The target is an S-protein homolog from Lupinus.

Target sequence: MTTVYYIALFLVLACTFSNTINAAPGEVKIGLQTIIPTTGLVHFSCDSGGRFDLNRNEVHDWTVPSDKIEHCFAVWNQTSCYFNAYDDSDKGHFAVHWIVEEVAFYRSQDDLLNWELRAQWGG

Starting antibody Fv, numbered sequentially along its heavy (H:) and light (L:) chains: VH: QVQLKQSGAELVRPGASVKLSCKASGYTFTDYSMNWLKKRPGQGLEWIARIIPSRDKAYYNENFKDKATLTAEKSSSNVYMQLSSLTSEDSAVYFCARFPLSLTLDEPTGLDVWGTGTTVTVSS VL: DIVMTQSQKFMSTSGGDRVSITCKTSQNVHFALAWFQQKPGQSPKLLIYSRYFRATGVSDRFTGSGSGTEFIFTISYAQSEDLADYFCHQTFTKPQTFGAGTKLELK

Nothing here was assayed; all structures and effects on binding are model predictions.

The first design changes H:phenylalanine 99 to arginine, H:leucine 101 to isoleucine and H:serine 102 to asparagine in CDR-H3, plus framework L:tyrosine 49 to tryptophan. H:Phe99 rests on target Leu112 and Leu113 (unprefixed residues are the target's); the others contribute little contact. Introduced together, these substitutions compromise predicted affinity. H:Ile101 and H:Asn102 hydrogen-bond to His97 and Lys29, respectively, but H:Arg99 loses Leu112. A charge may suit this leucine pair poorly.

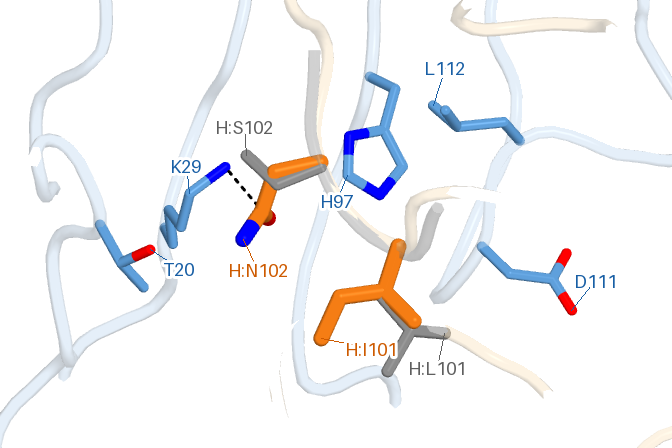
H:Leu101 to isoleucine and H:Ser102 to asparagine near Lys29, His97 and Asp111, with old side chains gray, new ones orange and target residues blue. These views use one predicted model apiece and draw its polar contacts as dashes; the text counts only contacts that most of the models share.

Again from the starting sequence, we change H:phenylalanine 99 to aspartate, H:proline 100 to isoleucine, H:leucine 103 to alanine and L:tyrosine 52 to alanine. The heavy-chain residues all touch Leu112, with H:Leu103 also reaching Leu32, Val59 and Ile99, while L:Tyr52 hydrogen-bonds to the Ile35 backbone. Should the binder carry these substitutions, its predicted affinity will fall sharply. It cannot be placed reliably on the target, so we can only suspect the loss of hydrophobic bulk.

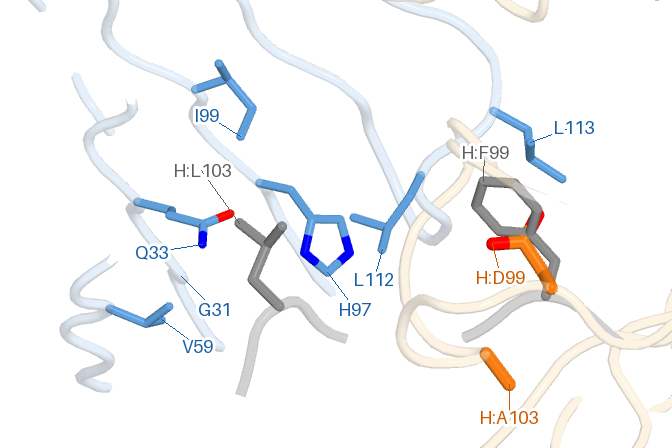
H:Leu103 to alanine and H:Phe99 to aspartate, laid onto the earlier pose, near Val59, Ile99, Leu112 and Leu113.

Next come H:serine 54 to phenylalanine and L:phenylalanine 31 to methionine. H:Ser54 grazes Ile21, while L:Phe31, in CDR-L1, lies against Ile35, Ile99, Tyr106 and Trp115. On this prediction, the pair would make binding much weaker. H:Phe54 gains contact with Ile21, Asn22 and Phe94, but L:Met31 misses Tyr106. A flexible chain may replace a ring poorly among aromatic neighbors, although either substitution could be responsible.

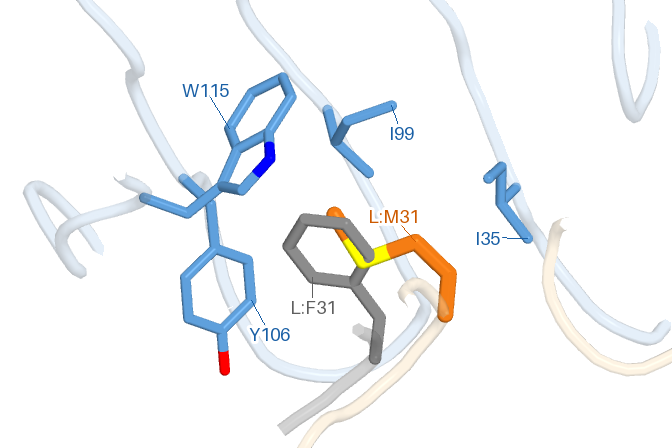
L:Phe31 to methionine beside Ile35, Ile99, Tyr106 and Trp115.

Now consider L:phenylalanine 53 to tryptophan with L:threonine 93 to glutamine. L:Phe53, in CDR-L2, contacts Ile35, Arg56 and Asn57; L:Thr93 only brushes Asn114. Predicted binding is worse than that of the parent sequence. L:Gln93 remains peripheral, and L:Trp53 loses Arg56, so the larger ring may fit this spot less well.

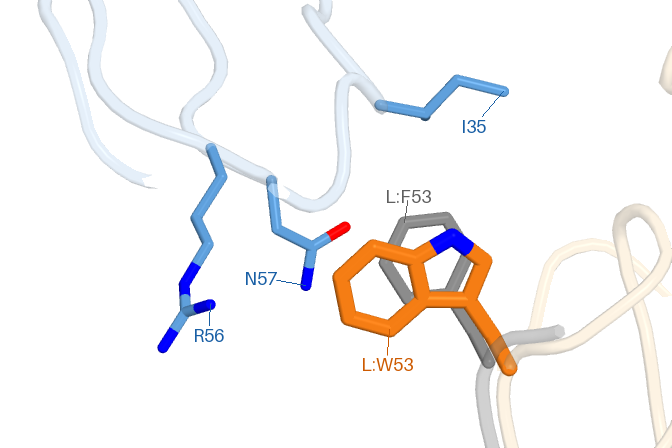
L:Phe53 to tryptophan near Ile35, Arg56 and Asn57.

Another design pairs H:serine 33 to threonine, at a CDR-H1 position without stable contact, with L:phenylalanine 53 to leucine, replacing the same ring beside Ile35, Arg56 and Asn57. Introduced into the binder, these improve predicted affinity, and this design becomes the parent sequence. H:Thr33 lightly touches Asp111 and Leu113, while L:Leu53 retains only Asn57. Nearby, H:Leu105 gains Asn57 and L:Tyr52 gains Pro37. A smaller side chain may let its neighbors settle, though the threonine could also matter.

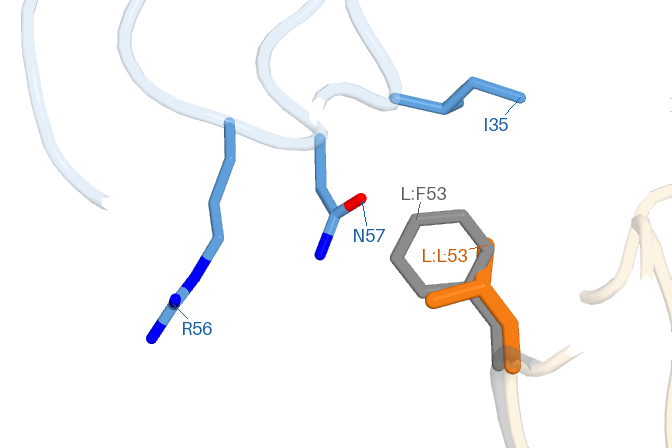
L:Phe53 to leucine near Ile35, Arg56 and Asn57.

On this parent we change H:asparagine 35 to tyrosine, H:leucine 103 to serine, L:phenylalanine 92 to tyrosine and L:lysine 94 to arginine. H:Leu103 sits among Leu32, Gln33, Val59, Ile99 and Leu112, and L:Phe92, in CDR-L3, against Tyr106, Trp115 and Glu116; the other two have little or no contact. With these substitutions, affinity is expected to drop steeply. The binder shifts position, leaving H:Ser103 near Tyr82 and L:Tyr92 bonded to Glu102. Plausibly, a small polar serine cannot anchor the loop in leucine's hydrophobic site.

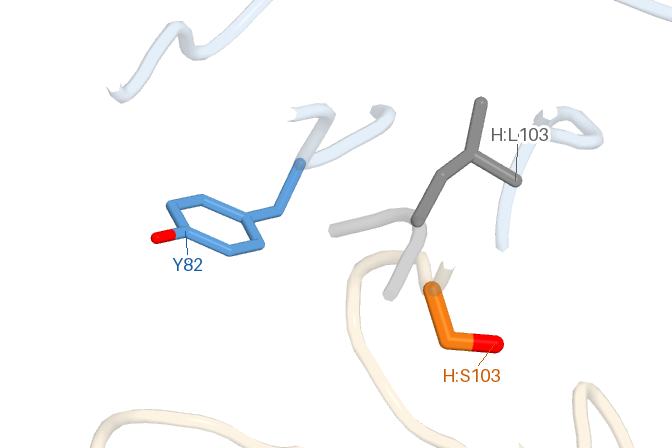
H:Leu103 to serine near Tyr82, with the old binder laid onto the new pose.

The next design changes H:threonine 104 to serine, H:leucine 105 to proline, H:threonine 109 to isoleucine and L:threonine 91 to isoleucine. In order, the old residues skim Gln33 and Val59, touch Asn57, touch Leu112 and touch Leu113. On this prediction, the set would make binding stronger, and all four enter the parent sequence. H:Ser104 stays marginal, H:Pro105 meets Val59 and H:Ile109 meets Ile99. L:Ile91 keeps Leu113 and adds a backbone-to-backbone hydrogen bond with Asn114. The isoleucines probably suit these nonpolar surroundings, and proline may stiffen CDR-H3, but their effects cannot be separated.

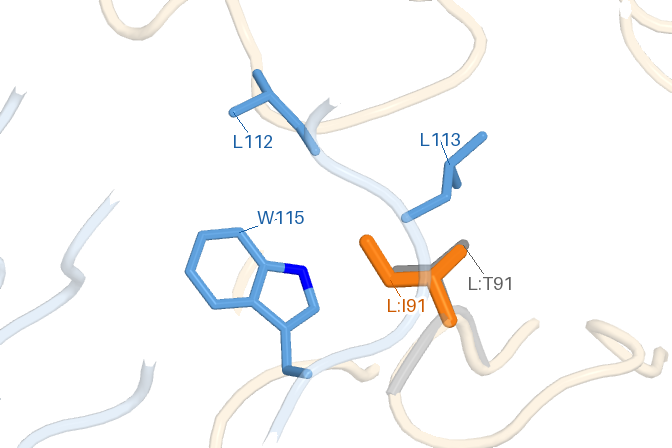
L:Thr91 to isoleucine beside Leu112, Leu113 and Trp115.

We then change H:tyrosine 59 to asparagine, H:phenylalanine 99 to methionine, H:serine 104 to histidine and L:phenylalanine 31 to tryptophan. H:Tyr59 and H:Ser104 have only glancing contacts, whereas H:Phe99 covers the leucine pair and L:Phe31 the patch around Tyr106. Modelled binding is about on par with the parent sequence, which is retained. H:Met99 holds both leucines, and L:Trp31 keeps the old partners and adds Glu101, although L:Arg51 loses its salt bridge there. Preserving hydrophobic character at 99 and a ring at 31 may explain the tolerance.

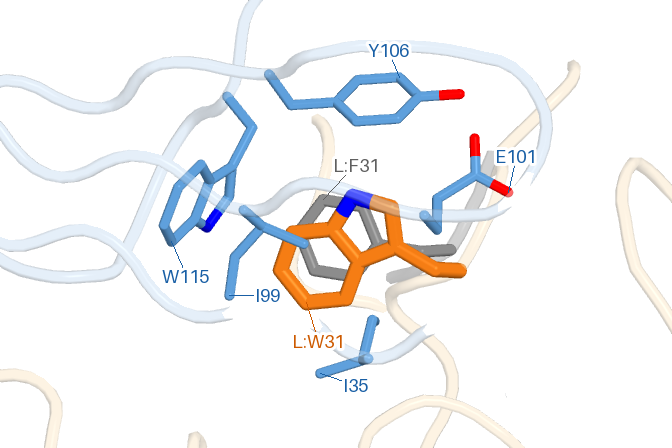
L:Phe31 to tryptophan among Ile35, Ile99, Glu101, Tyr106 and Trp115.

Now take H:arginine 55 to glycine and L:arginine 51 to glutamine. H:Arg55, in CDR-H2, leans on Phe94, and L:Arg51 forms salt bridges with Glu101 and Glu102. Introduced together, the substitutions compromise predicted affinity. Neither replacement keeps a stable contact, and L:Phe92 loses its backbone hydrogen bond to Trp115. Neutral glutamine cannot balance the acidic pair, which likely contributes alongside the lost Phe94 contact.

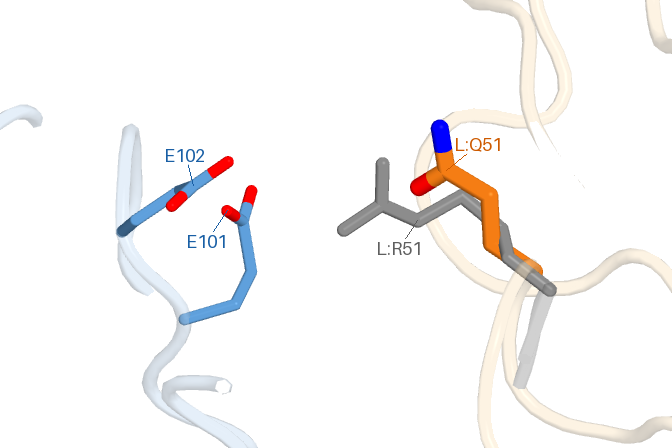
L:Arg51 to glutamine opposite Glu101 and Glu102.

The following design combines L:phenylalanine 31 to isoleucine with L:tyrosine 52 to lysine. Both old rings engage Ile35, L:Phe31 as part of its hydrophobic patch and L:Tyr52 through a hydrogen bond, while also touching Pro37. Should the binder carry both, its computed affinity will fall markedly. L:Ile31 reaches only Glu101 and Tyr106, and L:Lys52 trades the tyrosine's contacts for a salt bridge with Glu102. L:His30 also loses its hydrogen bond to Tyr106. The new charge pair apparently cannot repay these losses.

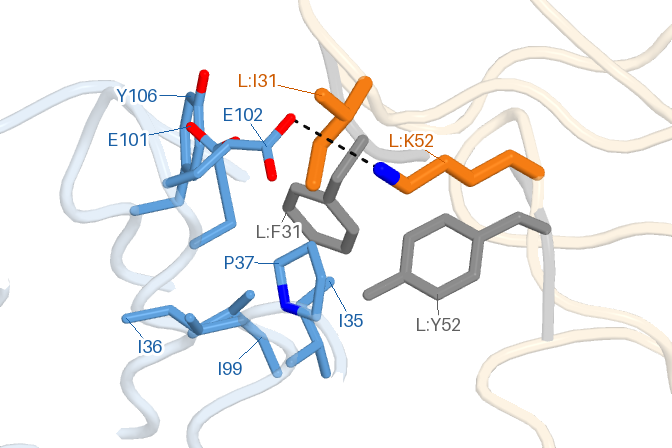
L:Phe31 to isoleucine and L:Tyr52 to lysine near Ile35, Pro37, Glu102 and Tyr106.

Next are H:leucine 103 to tyrosine and L:phenylalanine 92 to methionine. H:Leu103 occupies its site by Val59 and Ile99, now also touching His97; L:Phe92 contacts Tyr106, Trp115 and Glu116. On this prediction, the pair would make binding far weaker. H:Tyr103 keeps leucine's partners, adds Gly31 and hydrogen-bonds to the Trp98 backbone. However, H:Pro105 loses Val59, H:Ile109 loses Ile99 and L:Met92 misses Glu116. Tyrosine may disturb its own loop, but the contacts do not clearly explain so large a decline.

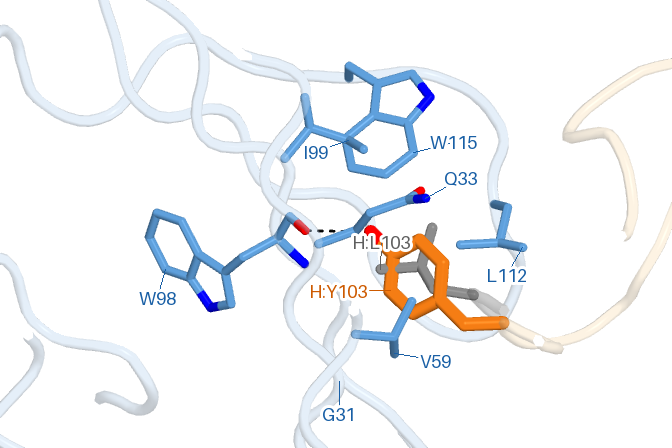
H:Leu103 to tyrosine among Gly31, Val59, Trp98, Ile99 and Leu112.

Consider H:proline 100 to leucine with L:phenylalanine 92 to leucine. In this parent H:Pro100 just brushes Leu112, while L:Phe92 spans Tyr106, Trp115 and Glu116. Predicted binding is much worse than that of the parent sequence. H:Leu100 sits more firmly against Leu112, but L:Leu92 keeps only Trp115, backbone bond included, and H:Leu103 loses Ile99. Leucine probably lacks the ring's reach, and removing proline may also loosen CDR-H3.

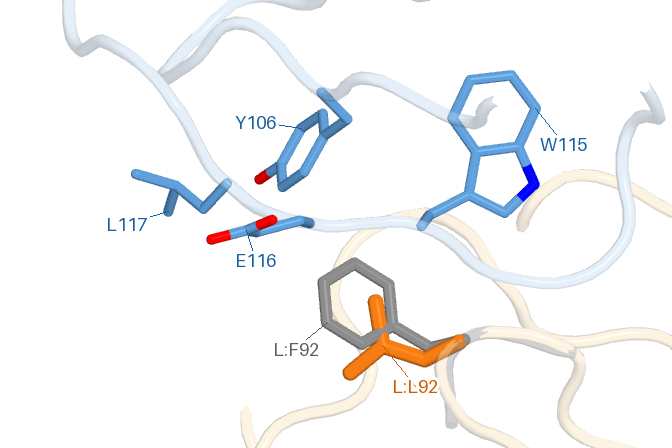
L:Phe92 to leucine near Tyr106, Trp115 and Glu116.

We next change H:tyrosine 59 to arginine, H:serine 102 to asparagine, H:leucine 103 to arginine and L:phenylalanine 31 to tyrosine. The first two lightly touch Asp110 and the Lys29 region, respectively; the others fill their hydrophobic sites on either side of the interface around Ile99. Introduced together, they severely compromise predicted affinity. H:Asn102, H:Arg103 and L:Tyr31 hydrogen-bond to Lys29, the Trp98 backbone and Trp115, respectively, yet H:Arg103 loses Leu32 and His97. Burying a charge in leucine's place may cost more than these bonds return.

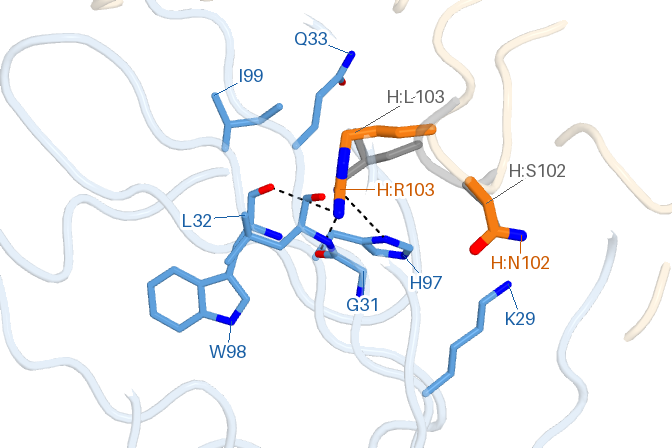
H:Leu103 to arginine and H:Ser102 to asparagine near Lys29, Leu32, His97 and Trp98.

Another design changes H:arginine 50 to asparagine, H:leucine 101 to phenylalanine, H:isoleucine 109 to phenylalanine and L:phenylalanine 31 to isoleucine. H:Arg50 forms a salt bridge with Asp111 and touches Leu113, H:Leu101 contacts Asp111, and the other two share Ile99. With these substitutions, modelled affinity falls sharply. H:Phe101 adds Phe94 and H:Phe109 adds Leu112 and Trp115, but H:Asn50 offers Asp111 only a hydrogen bond, and L:Ile31 loses Ile35, Tyr106 and Trp115. Those losses likely dominate, even though L:Lys94 now pairs with Asp111.

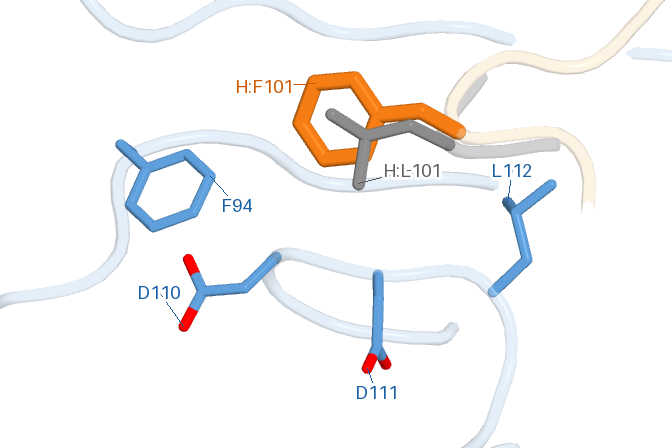
H:Leu101 to phenylalanine near Phe94, Asp110, Asp111 and Leu112.

The best design by prediction carries H:Thr33, H:Ser104, H:Pro105, H:Ile109, L:Leu53 and L:Ile91: VH: QVQLKQSGAELVRPGASVKLSCKASGYTFTDYTMNWLKKRPGQGLEWIARIIPSRDKAYYNENFKDKATLTAEKSSSNVYMQLSSLTSEDSAVYFCARFPLSLSPDEPIGLDVWGTGTTVTVSS VL: DIVMTQSQKFMSTSGGDRVSITCKTSQNVHFALAWFQQKPGQSPKLLIYSRYLRATGVSDRFTGSGSGTEFIFTISYAQSEDLADYFCHQIFTKPQTFGAGTKLELK

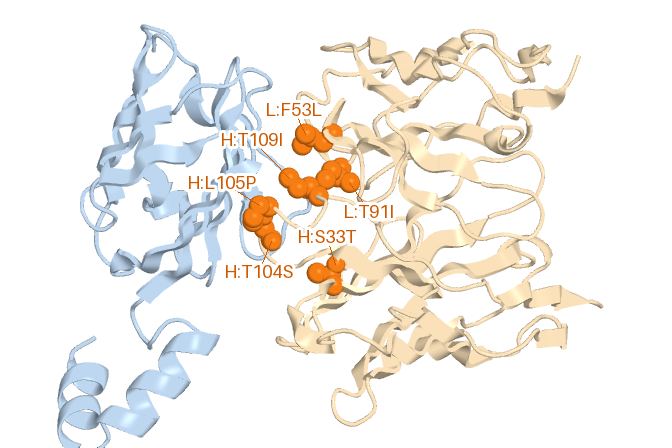
The final complex, with the target pale blue, the binder pale orange and side chains that differ from the start as orange spheres.

The predictions favor a hydrophobic center, with the caution that every substitution was tested alongside others. Keep H:Leu103 against Val59, Ile99 and Leu112, and L:Phe92 against Tyr106 and Trp115; every design replacing either fares much worse. At L:31, phenylalanine or perhaps tryptophan suits the Ile35, Tyr106 and Trp115 patch. H:99 favors an uncharged hydrophobic side chain over Leu112 and Leu113. Modest nonpolar residues at H:105, H:109, L:53 and L:91 accompany the predicted gains.

Around that center, the predictions favor H:Arg50 facing Asp111, L:Arg51 facing Glu101 and Glu102, and L:Tyr52 bonded to the Ile35 backbone. They disfavor charges in the hydrophobic sites, aliphatic replacements for the rings at L:31 and L:92, and new polar contacts bought at the expense of close packing.